The target was the SnoaL-like protein from Rhodococcus.

Target sequence: MTDTTNLEGTDVAAAIERYVRFWNSGDNELLIRDTWSDDVEYCAPVGVLGGPGALVDFRKQFGEHMRGYEFRLRGEPDVHHDRARVVWELITPDADPFATGTDILVMDDRGRVRGVTTFLDRAPDGVDPHAHH

Starting minibinder sequence: EEEEEEERRRRRAIFLLPLFFILLFLLERIQKRMKKANPKEKRRYERLYRILLRLLRFIMEEMREYEEEERRRR

Folding the sequences together gives this model.
Amino acid sequence: MTDTTNLEGTDVAAAIERYVRFWNSGDNELLIRDTWSDDVEYCAPVGVLGGPGALVDFRKQFGEHMRGYEFRLRGEPDVHHDRARVVWELITPDADPFATGTDILVMDDRGRVRGVTTFLDRAPDGVDPHAHH
Amino acid sequence: EEEEEEERRRRRAIFLLPLFFILLFLLERIQKRMKKANPKEKRRYERLYRILLRLLRFIMEEMREYEEEERRRR
Repeated sequence: MTDTTNLEGTDVAAAIERYVRFWNSGDNELLIRDTWSDDVEYCAPVGVLGGPGALVDFRKQFGEHMRGYEFRLRGEPDVHHDRARVVWELITPDADPFATGTDILVMDDRGRVRGVTTFLDRAPDGVDPHAHH
Repeated sequence: EEEEEEERRRRRAIFLLPLFFILLFLLERIQKRMKKANPKEKRRYERLYRILLRLLRFIMEEMREYEEEERRRR
């Protein structure tokens, strides 16, 4: 049974949990369906992906080249109704985070993510995470 | 014809986005190795770093141009 009595909070917390699981090992068809709305838009500094299929393909490509890496949240998400701000890091088992960022998630009526705006907060020297905006 | 172009654009984005993060990883790893390198190794790492950084910037610019073209077509 869930540990929260706030239906709105429970839906968002579960959505964020599925979001994290998707990036780490989410190739389960049910997880994909429950994580993403059909019309999801994923907006990153270098491109925009639309639909769950594109996100699955992106994760596959990333996972094939970044074996043993983890997508991890830093701190607690900030939740405003059907939106959340999550701070994340990409980590290897033997190194400090190689990227950190902040995602703004927008959920639909069913607690699926329909929108992501991802911002790169820290990057290697010479990479301007806010360039080209 | 139009369908072929759209598919090519989608494949490019699916490829370039993970490549962007892979390059971030490589840059970070080289930066760590430079901190522990002797002067000769450090210069070699610095050259590699600049090459990869140029590639990363090229990818970022390629994606921006692609998005601008897409917006104009709409």

All structures and binding outcomes described here were computed, and none was measured in an experiment.

## Mutant 1

F15K/E28Y/I59V left predicted binding about the same, and the starting design remained the template. In its first helix, Glu28 lay against target Phe98, whereas neither Phe15 in that helix nor Ile59 in the second made a lasting contact. The mutant could not be placed reliably on the target, so the roles of its new side chains were unknown.

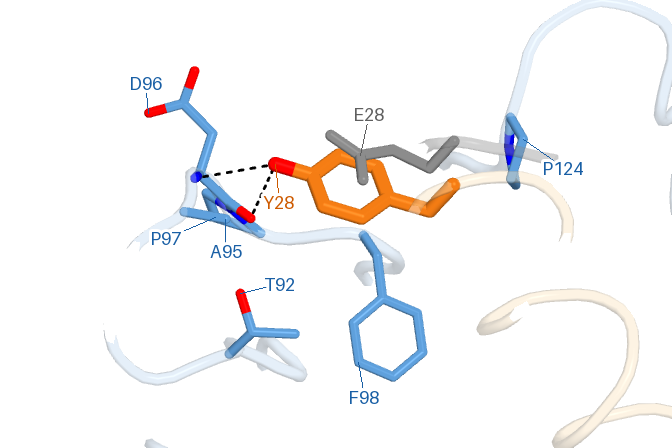
E28Y, with the old side chain in gray, the new one in orange, and target residues including Asp96, Pro97 and Phe98 in blue. These views use one predicted model apiece and draw its polar contacts as dashes; a bond that most other predictions lack is treated as absent in the text.

## Mutant 2

E28I/Q31H/M60Q was predicted to weaken binding. The template's Glu28 touched target Phe98, its Gln31 hydrogen-bonded to target Asp125, and its Met60, in helix 2, met target His132. Disturbing any of these could have mattered, but the mutant's position was too uncertain to tell.

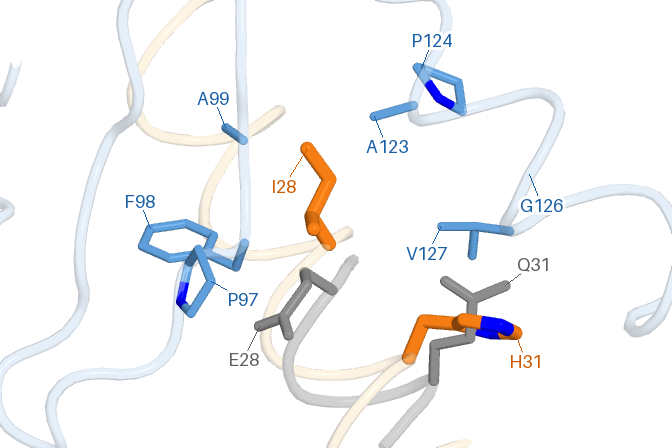
E28I/Q31H near target Phe98, Ala123 and Pro124.

## Mutant 3

F25M/E28Q/R64K/E67V came out behind the template in the prediction. Binder Phe25 had occupied a largely hydrophobic patch of target Met66, Tyr69, Thr92 and Phe98, with binder Glu28 also against Phe98. In helix 2, Arg64 had met target His132, and Glu67 had grazed target Val46 and Gly47. No dependable complex emerged to show which mutation was costly.

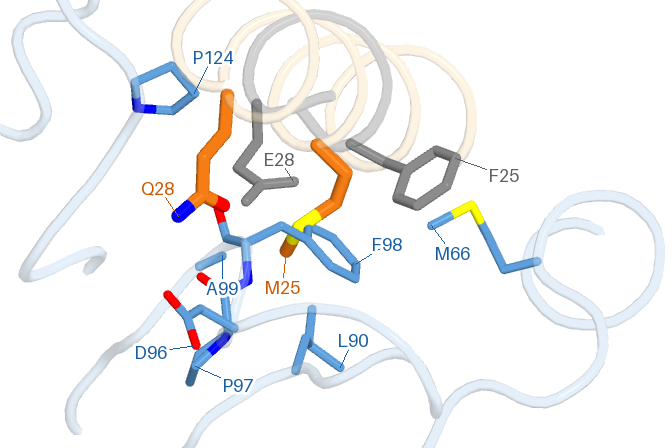
F25M/E28Q laid onto the template's pose, near target Met66, Leu90 and Phe98.

## Mutant 4

Predicted binding was weaker for F25D/E61Q/R64S. Binder Glu61 had no stable partner, and binder Arg64 had rested on target His132. Aspartate in place of binder Phe25 would bring a charge toward target Met66 and Phe98, plausibly at a cost in lost hydration. This remained an inference, since the mutant's binding mode was unresolved.

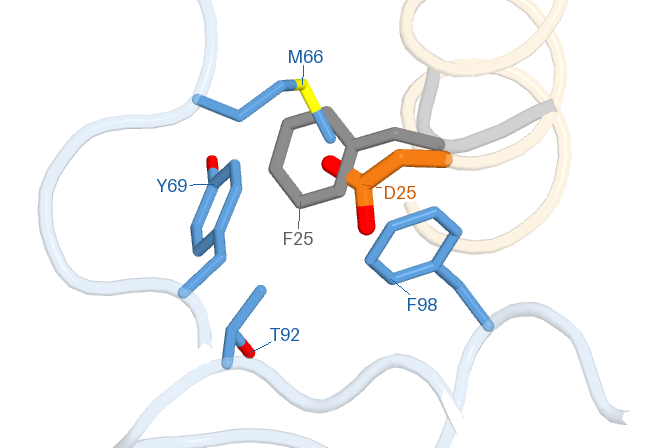
F25D laid onto the template's pose, beside target Met66, Tyr69, Thr92 and Phe98.

## Mutant 5

L17F/P18V/E28Y/Q31N was predicted to strengthen binding greatly and became the template. Binder Phe17 retained the leucine's contacts with target Tyr42, Ala44, Val46, Leu49 and Phe58 and extended to Gly47 and Val48, suggesting that the ring filled this hydrophobic site more completely. Binder Val18 stayed against target Phe58 and Gln61, and removing proline may have steadied helix 1.

Binder Tyr28 added a hydrogen bond to target Asp96, while binder Asn31 lost the one to target Asp125. Elsewhere, binder Arg10 formed a salt bridge with target Asp57, and binder Glu67 hydrogen-bonded to the backbone of target Val48. No single mutation could be credited.

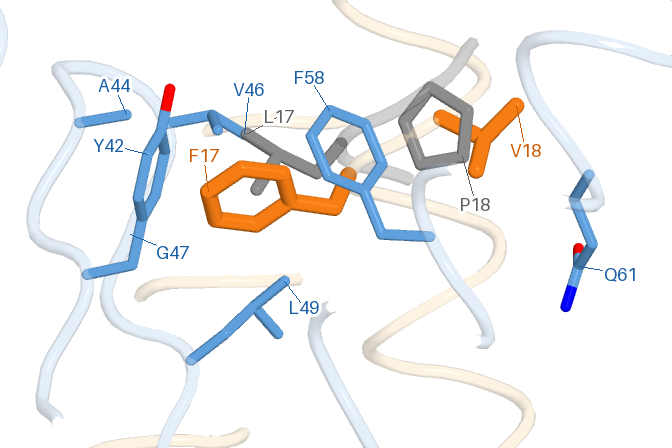
L17F/P18V among target Tyr42, Val46, Leu49, Phe58 and Gln61.

## Mutant 6

L16I/V18T/L53E was expected to be a weaker binder than the new template. Binder residue 16 still only brushed target Val46. Binder Thr18 kept the valine's contacts, reached target Phe62 and hydrogen-bonded to target Gln61, while binder Glu53 stayed against target Gly126 and Val127. The contacts did not explain the decline, although polar groups beside nonpolar surfaces may have been unfavorable.

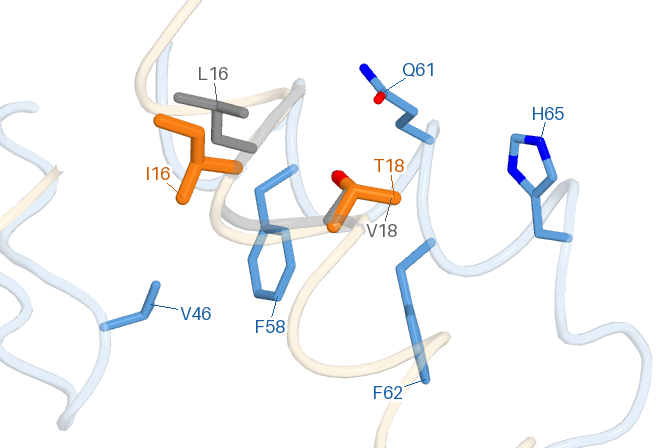
L16I/V18T with target Val46, Phe58, Gln61 and Phe62.

## Mutant 7

With F21L/I22H/R57H, predicted binding was far weaker. Binder Leu21 still met target Phe58 and Phe62, binder His22 touched target Met66 as well as His65, and binder His57 preserved the hydrogen bond to the backbone of target Gly126. However, binder Phe17 lost target Tyr42 and Val48, and binder Met63 lost target Gly47. A smaller side chain against the target's aromatic rings may have altered how helix 1 was seated.

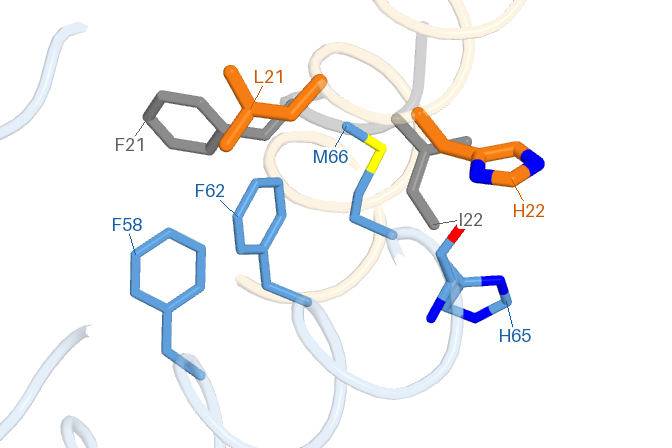
F21L/I22H beside target Phe58, Phe62, His65 and Met66.

## Mutant 8

The prediction placed F20Y/R57E/M60S behind the template. Binder Tyr20 kept target Val46 but lost Leu120. In helix 2, Glu57 lacked the arginine's bond to target Gly126, and the short Ser60 no longer reached target Val46 or Pro129. Binder Tyr28 also lost its hydrogen bond to target Asp96. A new salt bridge between binder Arg29 and target Asp94 apparently did not compensate.

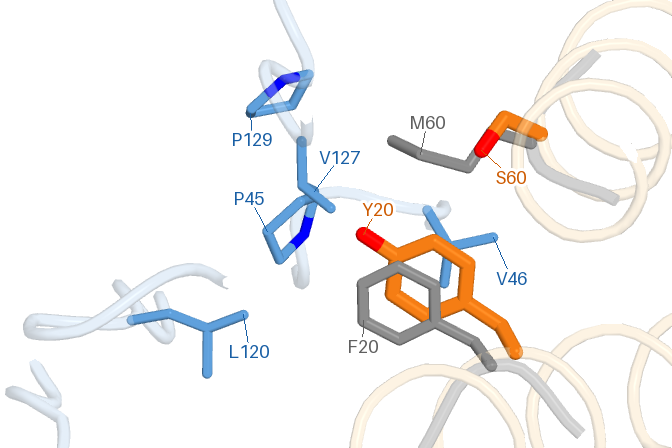
F20Y/M60S near target Pro45, Val46, Leu120 and Pro129.

## Mutant 9

I22R/F25Y/M60Q was predicted to weaken binding. Where binder Ile22 had leaned on target His65, arginine hydrogen-bonded to that residue's backbone and touched target Met66. Binder Tyr25 exchanged target Tyr69 for Thr92. Binder Gln60 merely skimmed target Asp128 and Pro129, giving up the methionine's contact with target Val46. That hydrophobic loss may have contributed, but it was not tested alone.

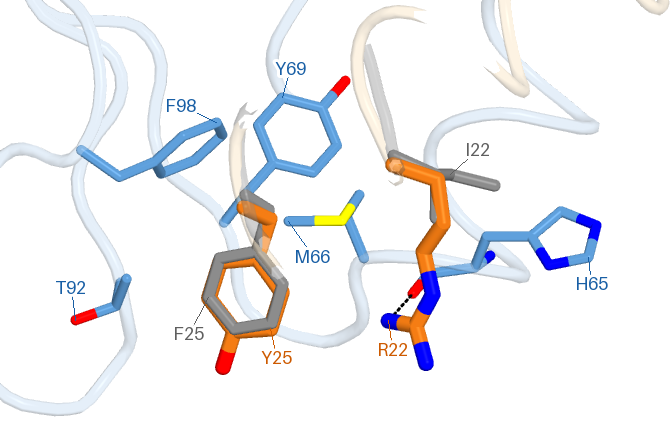
I22R/F25Y with target His65, Met66, Tyr69 and Phe98.

## Mutant 10

R10Y/F20Y/F25S came out ahead in the prediction and was carried forward as the template. Binder Tyr10 replaced the salt bridge to target Asp57 with a hydrogen bond and lay against target Ala54 and Asp57, a combination suited to a ring bearing a hydroxyl. Binder Tyr20 traded target Leu120 for Pro45 while keeping Val46.

Of the phenylalanine's former partners, binder Ser25 retained only target Phe98, and the hydrogen bonds to target Asp96 and Gly126 disappeared elsewhere. The new contacts of binder Tyr10 may have outweighed these losses, although the mutations were not separated.

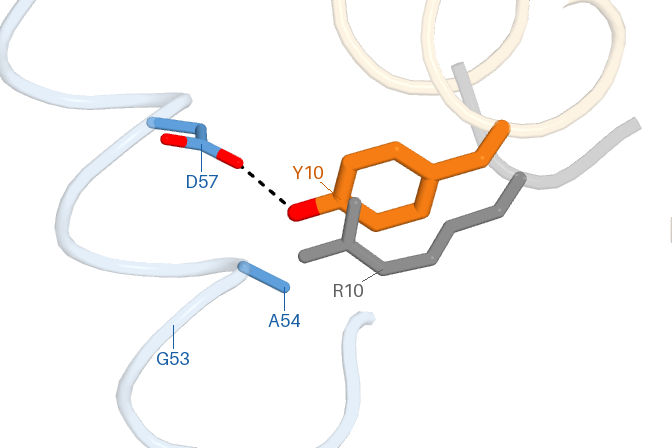
R10Y beside target Gly53, Ala54 and Asp57.

## Mutant 11

S25F/M60T/E67Q came out roughly level in the prediction, and the template was kept. The restored binder Phe25 reached target Phe62, Leu90 and Ala99 in addition to Phe98. Binder Thr60 had only a glancing contact with target Pro45, where methionine had rested, and binder Gln67 preserved the backbone hydrogen bond to target Val48. Either the large ring added little or the other mutations offset it.

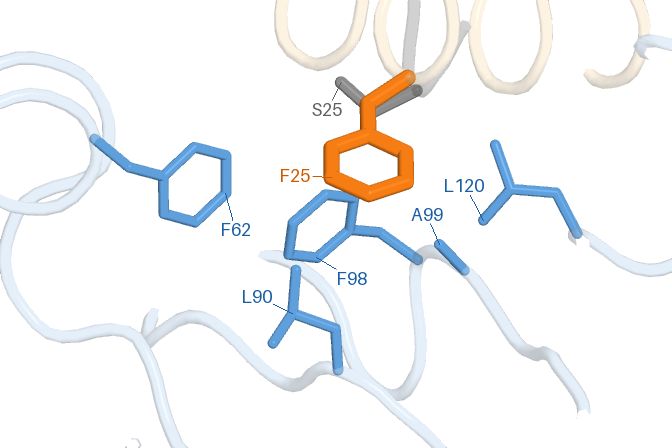
S25F among target Phe62, Leu90, Phe98 and Ala99.

## Mutant 12

Y10M/Y28L/R29P was expected to be a much weaker binder. Binder Met10 lost the tyrosine's hold on target Ala54 and Asp57, and binder Leu28 only grazed target Phe98. Binder Pro29 still touched Phe98, but proline lacks the amide hydrogen that a helix uses and may have distorted helix 1. The binder shifted on the target, and its Leu24 and Leu27 left target Pro124.

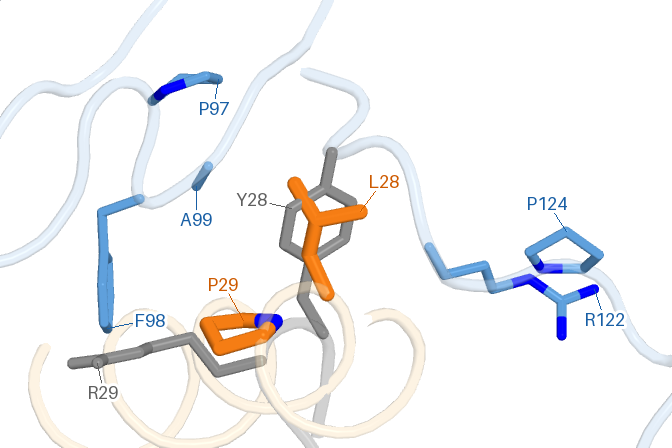
Y28L/R29P near target Pro97, Phe98, Ala99 and Pro124.

## Mutant 13

Predicted binding was far weaker after I14V/F17M/E67N. Binder Val14 exchanged target Leu49 for Phe58, and binder Met17 lost the ring's contacts with target Tyr42 and Val48. The shorter binder Asn67 hydrogen-bonded to the target backbone at Val46 instead of Val48. Together, these changes suggested a looser fit along the target's strands.

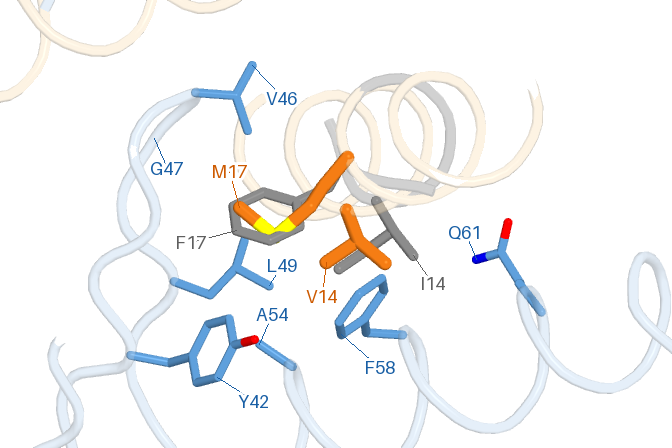
I14V/F17M with target Tyr42, Val46, Leu49, Ala54 and Phe58.

## Mutant 14

Y10K/F17L/F21Y/S25M fell behind the template in the prediction. Despite its charge, binder Lys10 did not pair with target Asp57. Binder Leu17 retained only target Leu49 and Phe58, and binder Glu67 lost its bond to target Val48. Binder Tyr21 exchanged target Ala44 for Leu90, and binder Met25 added target Met66, but these new contacts seemed insufficient to make up the difference.

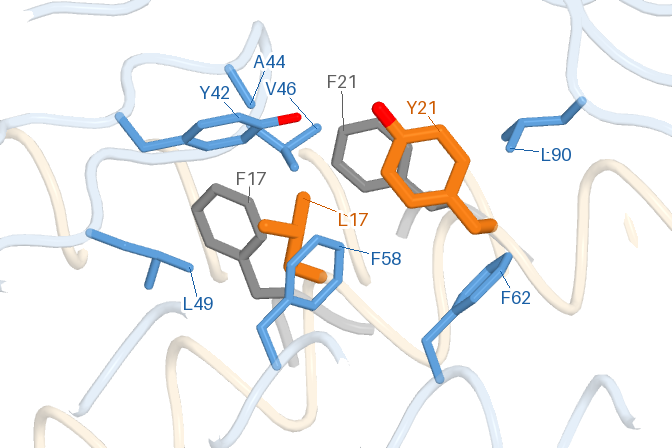
F17L/F21Y among target Ala44, Leu49, Phe58, Phe62 and Leu90.

## Mutant 15

I14F/L27M/M60V was predicted to weaken binding sharply. The template's Ile14 fitted against target Leu49, Ala54 and Asp57, while its Leu27 and Met60 touched target Pro124 and Pro45, respectively. Phenylalanine may have been too bulky at binder position 14, but without a reliable model of the complex this could not be checked.

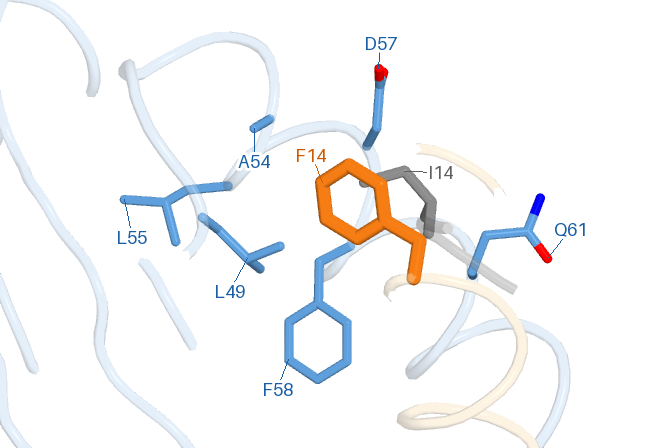
I14F beside target Leu49, Ala54, Asp57 and Phe58.

## Mutant 16

I14V/F17L/S25F came out far behind in the prediction. Binder Val14 kept the isoleucine's partners and added target Phe58, and binder Phe25 gained target Met66 and Thr92. Binder Leu17, however, lost target Ala44, Gly47 and Val48, and binder Glu67 again lost its backbone hydrogen bond. As in mutants 13 and 14, the pattern suggested that the ring of binder Phe17 helped hold both helices against the target's strands.

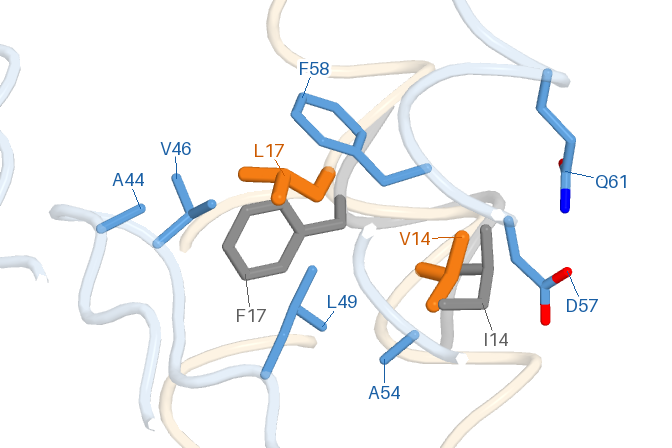
I14V/F17L near target Ala44, Val46, Leu49 and Phe58.

## Mutant 17

Predicted binding was stronger with L24Q/Y28R/I59F, which became the template. Binder Gln24 stayed on target Leu120 and exchanged Pro124 for Arg122. Binder Arg28 left target Phe98 to hydrogen-bond with Thr100 and lie along Asp121 and Arg122, where the aspartate may have favored its positive charge.

Binder Phe59 made no persistent contact, whereas isoleucine had brushed target Val46. Elsewhere, binder Ile14 gained target Phe58 and Gln61, and binder Phe15 also reached Gln61. The new polar contacts offered a plausible explanation, though no mutation was isolated.

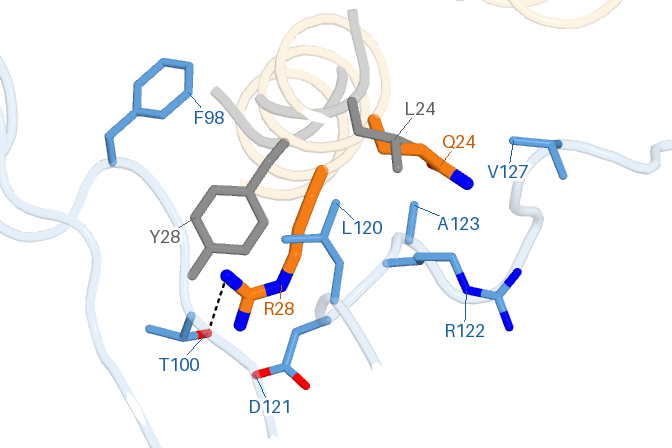
L24Q/Y28R with target Phe98, Thr100, Leu120, Asp121 and Arg122.

## Final design and target preferences

Mutant 17 was the best design overall and was expected to be a far stronger binder than the starting sequence. It accumulated the mutations of mutants 5, 10 and 17, amounting to R10Y/L17F/P18V/F20Y/L24Q/F25S/E28R/Q31N/I59F, and its interface was modelled with confidence.

Final sequence: EEEEEEERRYRRAIFLFVLYFILQSLLRRINKRMKKANPKEKRRYERLYRILLRLLRFFMEEMREYEEEERRRR

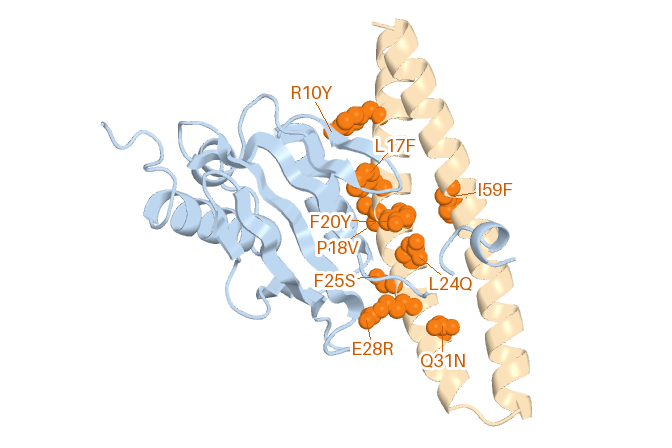
The whole final complex, with the target in pale blue, the binder in pale orange and side chains that differ from the start as orange spheres.

The predictions favored a binder whose first helix laid a hydrophobic face across the target's Tyr42 to Leu49 segment and the helix bearing Phe58. The best-supported preference was for phenylalanine at binder position 17, flanked by the branched Ile14 and Val18 and the aromatic Phe21. Binder Tyr20, Met60 and Met63 covered target Val46, and binder Ile22 met target His65 and Met66.

Around this core, the predictions favored side chains long enough to reach polar partners: binder Tyr10 for target Asp57, binder Glu67 (or glutamine) for the backbone of target Val48, and binder Arg28, alongside Gln24, for target Thr100 and the Leu120 to Arg122 stretch. Serine sufficed at binder position 25.

The predictions disfavored mutants with leucine or methionine at binder position 17, a smaller or bulkier residue at 14, replacements for Tyr10 or Phe21, or proline at 29 in helix 1. Because mutations always came in groups, each of these preferences remained an inference.